The target is an Smr domain-containing protein from a Chitinophagaceae bacterium, and the sequence used here may be just one domain of it. Its binding site is mostly helical, with a hydrophobic patch bordered by charged and polar residues.

Target sequence: MMLYKAEEARDKMEAPLHVVDLHIEKLCYNYRGLSNAEIILLQLDTFEKYFHLAWVHHLGTLTVIHGVGKGTLKSEIHRWLKDRPEVRSFENRYHPLYGNGATVIQFAL

The starting design is a 78-residue minibinder: EITPDEVLNLFEKLVEEIEKYSDKWTFEEVYMAKQRFLHLLRWAEDLKDDKDFMKRLEEKGFKEKIKEGIEKWEEKNR

A model of the two together, with the target as the first chain:
Amino acid sequence: MMLYKAEEARDKMEAPLHVVDLHIEKLCYNYRGLSNAEIILLQLDTFEKYFHLAWVHHLGTLTVIHGVGKGTLKSEIHRWLKDRPEVRSFENRYHPLYGNGATVIQFAL
Amino acid sequence: EITPDEVLNLFEKLVEEIEKYSDKWTFEEVYMAKQRFLHLLRWAEDLKDDKDFMKRLEEKGFKEKIKEGIEKWEEKNR
């Protein structure tokens, strides 16, 4: 798997974000027909897209808003982050705006 | 919150997406399909003590079909 997308030459890639909000209502207009697992996969797809954008654009950090609910999304994000060479550290800290519903990722270089 | 039936359905759905649409996938789409596959494998691992689930997963051959579909795409596009 290449770390950088071959499609950068098309120059219509989405801009990176320092803060990505994964609440389902931000991602999908009509999510009523989706199962819980389908919602989580959509959220993970979105997270991974912006993780890659933040990495290739050298943002240094990425804050991910996943909510506090049952913690399933947070757990999946943390599981995905463990072992990734792009990640120096990550932590779920209290956030002034999002409470414990955010994870802050510090990228390696 | 994620149930065995949901995981099996998502495996099946990924197989169907590969069979129907993968010939039109970009590198980004195959990358995302691989990440989705990894999430499903992790969820299947969380369910490994559910013998009915494991039997159903093995009988359908979803993991092999997805792996083969992704490998076929990569051979054509590399």

All structures and outcomes here are computed, not measured, and may not hold in the laboratory. Each trial is compared with the template, the best design up to that point, which at first is the starting design.

Q: What happens when the binder's Gln35, in helix 2, is changed to Glu?

A: The variant comes out ahead in the prediction and becomes the template. Like Gln, Glu35 hydrogen bonds to the target's Trp80, and its carboxylate may be the better acceptor, although it sits near the target's likewise negative Glu48. The pose also shifts, and the backbone of binder Glu1 gains a hydrogen bond to target Asn36, so the benefit need not be local.

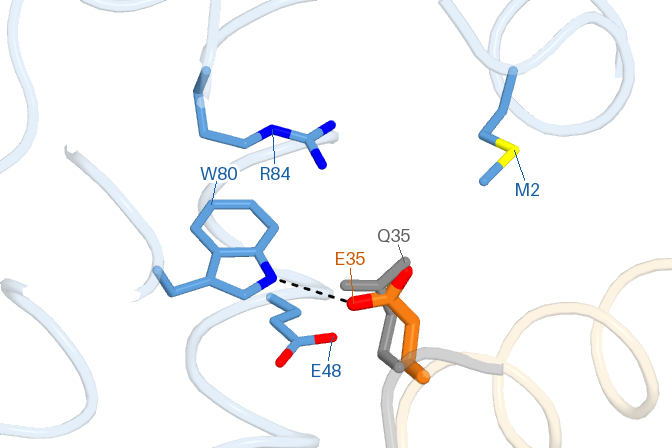
Gln35 to Glu near target Glu48, Trp80 and Arg84, with the old side chain gray, the new one orange and target residues blue. The close-ups each come from a single predicted structure, whose polar contacts are dashed; the text goes by what most predictions agree on, which may be fewer bonds.

Q: How does Glu1 to Asp, in the binder's opening loop, fare?

A: It comes out level, so the template stays. The backbone hydrogen bond to target Asn36 survives, as expected of a contact that does not use the side chain. Binder Ile2 stops packing against target Thr72, at no evident cost.

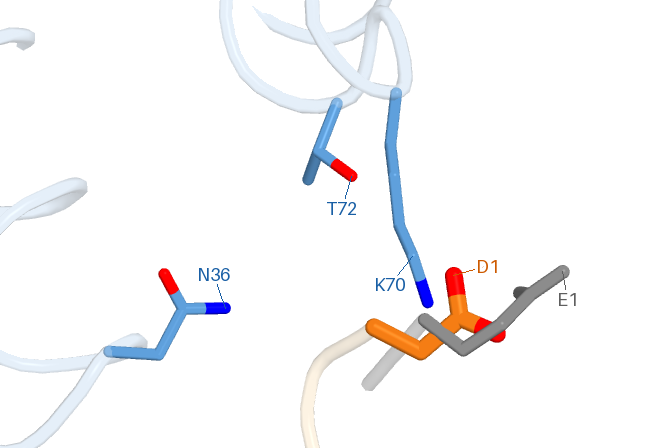
Glu1 to Asp beside target Asn36, Lys70 and Thr72.

Q: What about Leu10 to Phe in helix 1, together with Asp46 to Phe in helix 2?

A: The prediction puts this pair far behind, and it is dropped. In the template, Leu10 rests against the target's Ala37, Glu38 and Leu41, while Asp46 forms a salt bridge with target Arg79, close to Glu76. The variant cannot be placed reliably on the target. A ring may crowd position 10 or suit the charged surroundings of position 46 poorly, but the two effects cannot be separated.

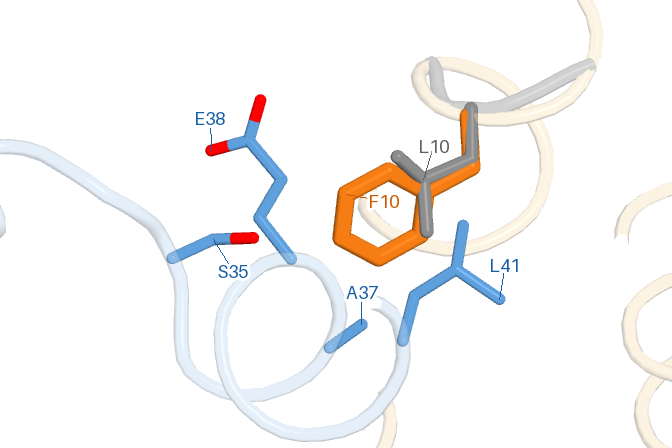
Leu10 to Phe, overlaid on the template's pose, with target Ser35, Ala37, Glu38 and Leu41.

Q: What follows from Glu6 to Gln and Leu10 to Val, both in helix 1?

A: This variant comes out far ahead in the prediction, and both changes enter the template. Glu6 lay against target Ser35 and Ala37 and hydrogen bonded to the backbone of Asn36; Gln6 stays on Ser35 and bonds to the backbone of Ala37 instead. Val10 keeps Leu's contact with Ala37 and Leu41 but leaves Glu38, and binder Leu40 now reaches target Leu41. A smaller hydrophobic residue and a neutral amide may let the helices settle more snugly, though neither change can take the credit alone.

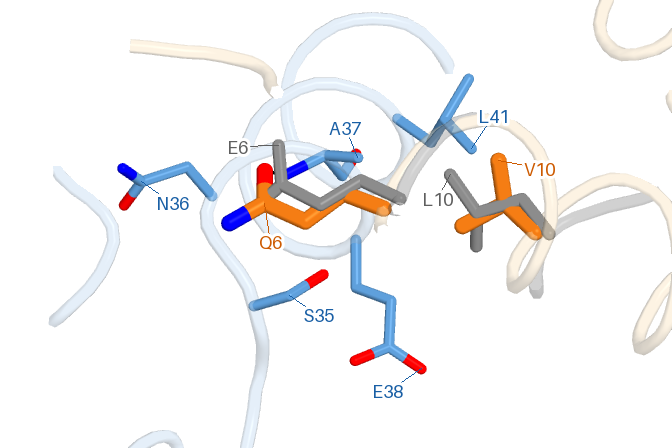
Glu6 to Gln and Leu10 to Val with target Ser35, Asn36, Ala37, Glu38 and Leu41.

Q: What is the effect of Phe27 to Asp with Glu28 to Met, in helix 2?

A: The pair comes out behind and is not kept. Neither position has a lasting contact with the target, before or after. Binder Ile2 leaves target Thr72, but that happened harmlessly in trial 2, so the contacts do not explain the result.

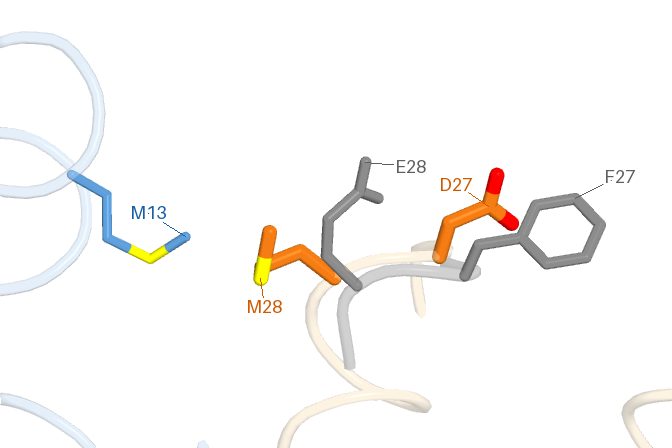
Phe27 to Asp and Glu28 to Met, shown with target Met13.

Q: How does the design respond to Tyr31 to Val, in helix 2?

A: The prediction is about even, and Tyr stays. Tyr31 packs against and hydrogen bonds to the target's His52, whereas Val makes no consistent target contact. This suggests that the His52 contact contributes little.

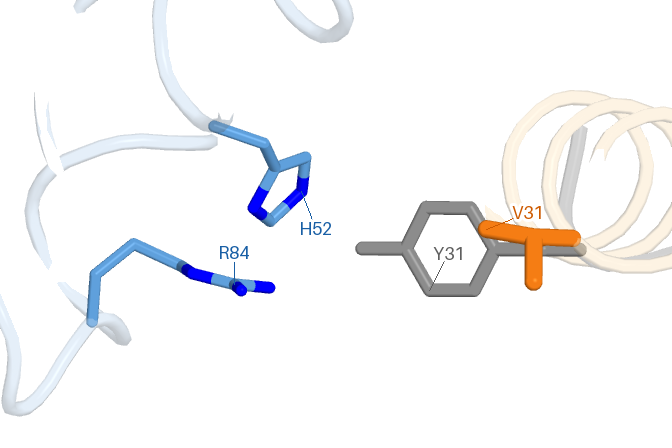
Tyr31 to Val near target His52 and Arg84.

Q: Where do Glu1 to Gln in the opening loop and Gln6 to Tyr in helix 1 leave the design?

A: It comes out far behind, so the template stands. Gln1 only grazes target Asn36, where Glu1 had a backbone hydrogen bond. Tyr6 lies on Ser35 and Asn36 without Gln's bond to the Ala37 backbone. Binder Lys13 gains packing on target Glu38, and binder Trp25 on target Leu3, but these apparently do not make up for the lost bonds. Either change could be responsible.

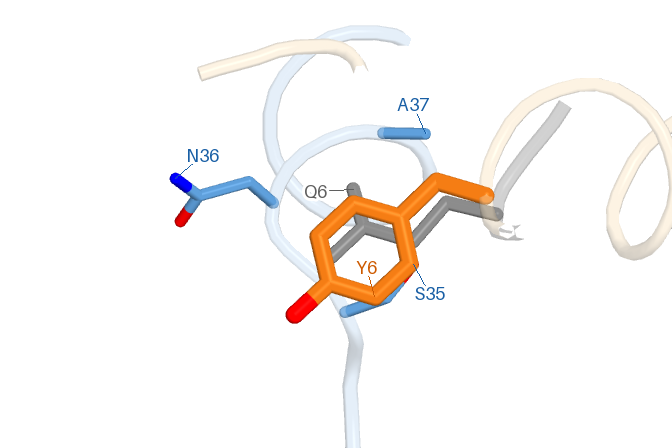
Gln6 to Tyr with target Ser35, Asn36 and Ala37.

Q: What if Glu1 to Asp is paired with Tyr31 to Phe, in helix 2?

A: This comes out neither ahead nor behind, and neither change is adopted. Asp1 retains the backbone bond to target Asn36 and adds a salt bridge with Lys70. Phe31 still lies against target His52 but lacks the hydroxyl for a hydrogen bond. Given trials 2 and 6, both changes are probably close to neutral.

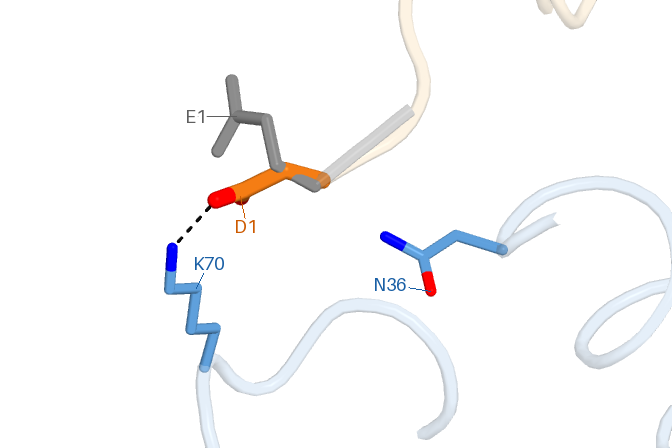
Glu1 to Asp next to target Asn36 and Lys70.

Q: How do Met32 to Leu and His39 to Tyr, both in helix 2, compare with the template?

A: Together they come out behind in the prediction and are set aside. Met32 packed against target Asp45, which Leu hardly reaches. Tyr39 keeps His's contacts with target Leu41 and Leu44 and its hydrogen bond to Glu48, and adds Trp80. However, binder Leu40 loses target Leu41, and binder Asp46 moves away from the like-charged Glu76. The larger ring may nudge the helix outward, or Leu32 may simply be too short.

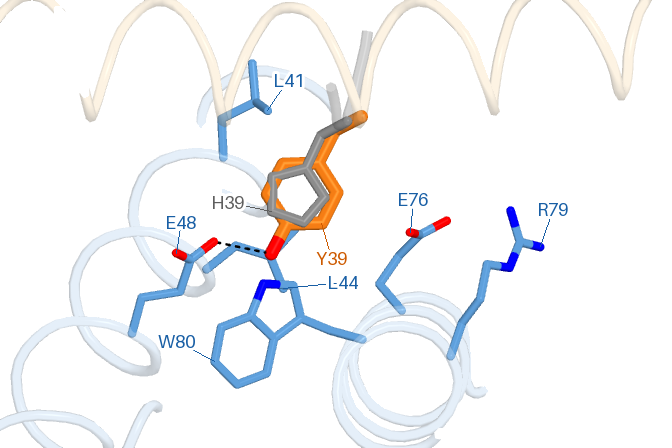
His39 to Tyr among target Leu41, Leu44, Glu48, Glu76, Arg79 and Trp80.

Q: What comes of Glu1 to Arg in the opening loop, with Val10 to Thr in helix 1?

A: Both are discarded, as the variant comes out far behind. Arg1 gives up the backbone bond to target Asn36 and lies against Lys70, another positive residue. Thr10 only brushes target Ala37, Glu38 and Leu41, where Val sat firmly on Ala37 and Leu41. Binder Ile2 loses target Ile40, Gln6 loses its bond to Ala37, and Leu40 loses Leu41. Charge repulsion, a hydroxyl on the hydrophobic patch, or both may loosen this region.

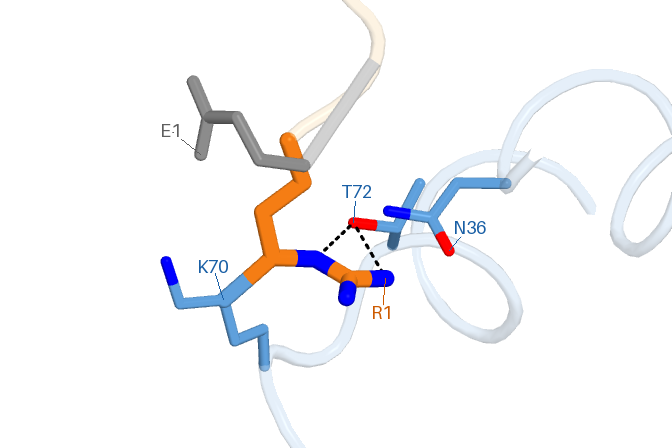
Glu1 to Arg with target Asn36, Lys70 and Thr72.

Q: What does Leu40 to Trp, in helix 2, do?

A: On its own, it comes out far behind in the prediction, and Leu stays. Trp40 still touches target Leu41, as Leu did, but binder Arg36 no longer does. The bulky indole probably disturbs the close fit around that leucine.

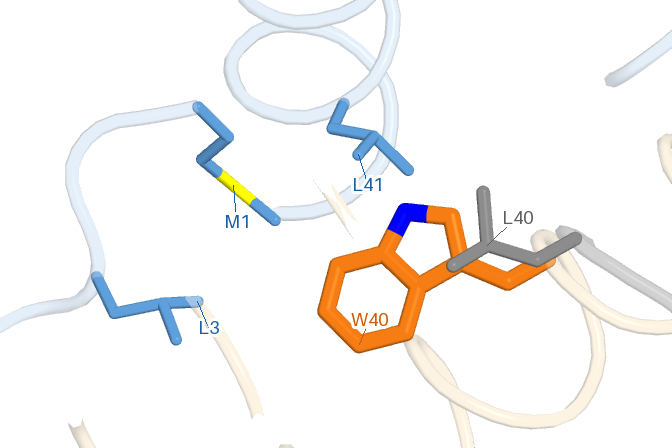
Leu40 to Trp with target Met1, Leu3 and Leu41.

Q: How does Glu1 to Asp fare alone on the present template?

A: The two come out roughly tied, so Glu1 remains. Asp1 holds the backbone bond to target Asn36 and both packs against and forms a salt bridge with Lys70. A bridge at an exposed chain end competes with water, which may be why it brings no clear gain.

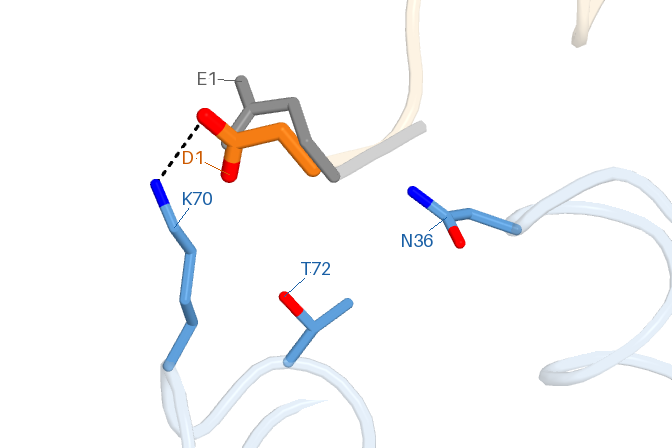
Glu1 to Asp alongside target Asn36, Lys70 and Thr72.

Q: What is the result of Gln6 to Tyr in helix 1, combined with Arg36 to Lys in helix 2?

A: Far behind is where this pair comes out, and the template is unchanged. Gln6 had bonded to the target's Ala37 backbone, while Arg36 lay on target Leu41 and formed a salt bridge with Asp45. The variant has no dependable pose. Lys keeps the charge but lacks Arg's broad, flat end group. Tyr6 also appeared in trial 7, which makes it a suspect without clearing Lys36.

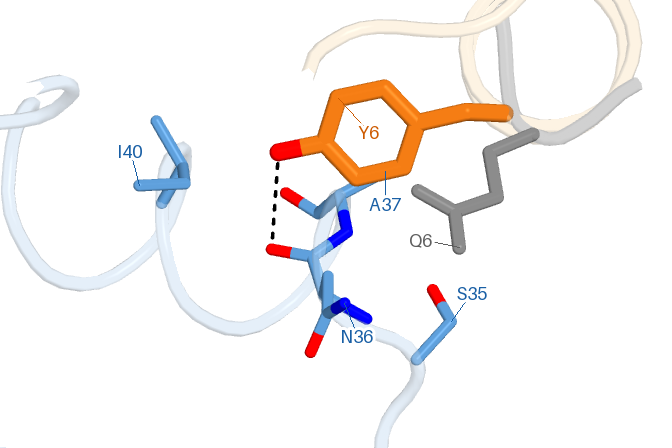
Gln6 to Tyr with target Ser35, Asn36, Ala37 and Ile40.

Q: What happens with Trp43 to Lys, in helix 2?

A: The change comes out far behind and is not carried forward. Trp43 covers the target's Ala37, Ile40, Leu41 and Glu76, and hydrogen bonds to Glu76. With Lys, the predicted complex becomes uncertain. Lys could in principle pair with Glu76, but a thin, charged chain probably cannot replace a broad ring on the hydrophobic patch.

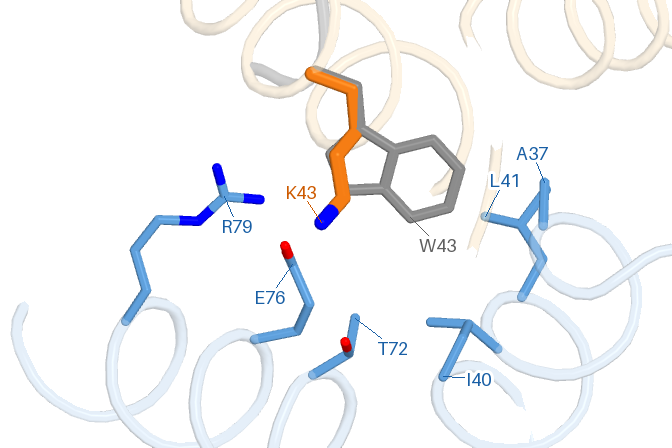
Trp43 to Lys, overlaid on the template's pose, with target Ala37, Ile40, Leu41, Thr72, Glu76 and Arg79.

Q: And Leu40 to Gln, in the same helix?

A: The prediction leaves it far behind, so Leu is retained. Leu40 sits against target Leu41, and with Gln no convincing pose emerges. Gln is similar in size but polar. Taken with trial 11, this suggests that the position needs both hydrophobic character and moderate size.

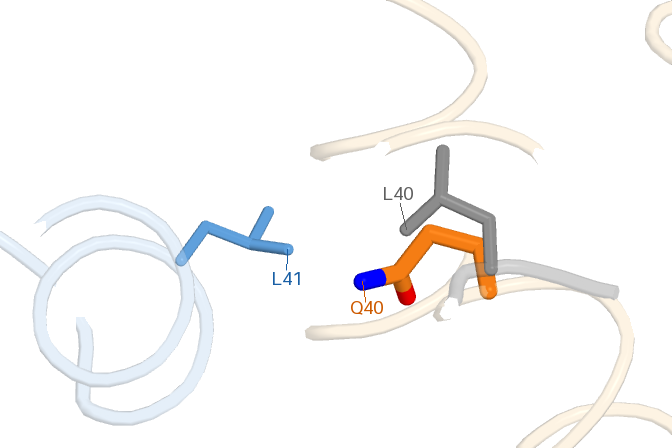
Leu40 to Gln, overlaid on the template's pose, beside target Leu41.

Q: How do Tyr31 to Trp and Arg36 to Ala, both in helix 2, turn out?

A: They come out far behind, and neither is kept. Trp31 packs on target Glu48 and His52 but loses Tyr's hydrogen bond. Ala36 scarcely reaches target Leu41 or Asp45, so Arg's packing and salt bridge are gone. Binder Gln6 also loses its bond to Ala37, and binder Glu28 comes near the target's like-charged Glu14. Since position 31 tolerates Val and Phe, losing Arg36 is the likelier cause, though Trp31 is not tested alone.

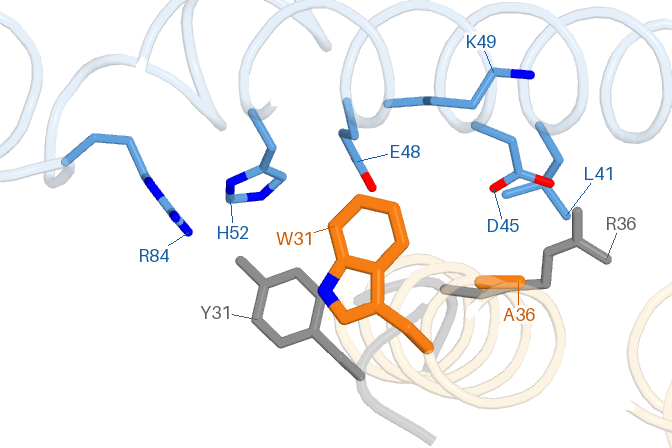
Tyr31 to Trp and Arg36 to Ala with target Leu41, Asp45, Glu48, Lys49, His52 and Arg84.

The best design overall is the one from trial 4, carrying Glu6 to Gln, Leu10 to Val and Gln35 to Glu. It comes out far ahead of the starting design, with a confidently predicted interface.

Final sequence: EITPDQVLNVFEKLVEEIEKYSDKWTFEEVYMAKERFLHLLRWAEDLKDDKDFMKRLEEKGFKEKIKEGIEKWEEKNR

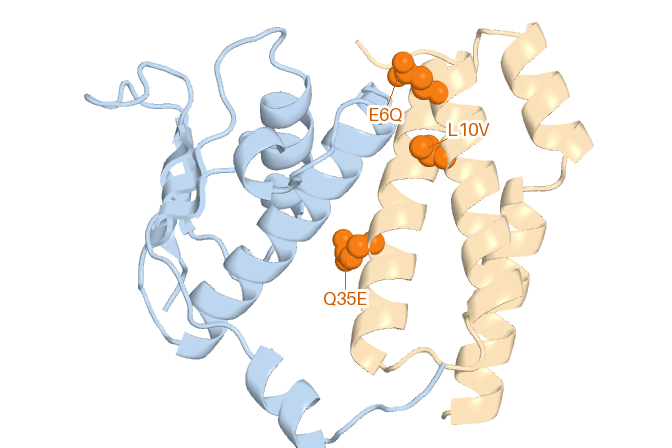
The whole final complex, with the target pale blue, the binder pale orange and the side chains that differ from the start as orange spheres.

The predictions favor a binder that closely covers the target's hydrophobic patch of Ala37, Ile40, Leu41 and Leu44. The clearest needs are the broad ring of binder Trp43, which also bonds to target Glu76, and a medium-sized hydrophobic residue, Leu, at position 40. Ile2, Val10 and His39 complete the cover. Around the patch, the predictions favor binder Glu35 facing target Trp80 and, on the evidence of paired changes, Gln6 bonding to the Ala37 backbone and Arg36 bridging to Asp45. Position 1 accepts either Glu or Asp, and position 31 is forgiving of Val or Phe.

The changes to avoid, by these predictions, are Lys at 43 and bulky Trp or polar Gln at 40. Tyr at 6, Phe or Thr at 10, Lys or Ala at 36 and Gln or Arg at 1 also look unfavorable, though each is seen only alongside another change. Added contacts alone are no sign of better predicted binding, and what seems to count is preserving the fit around target Leu41.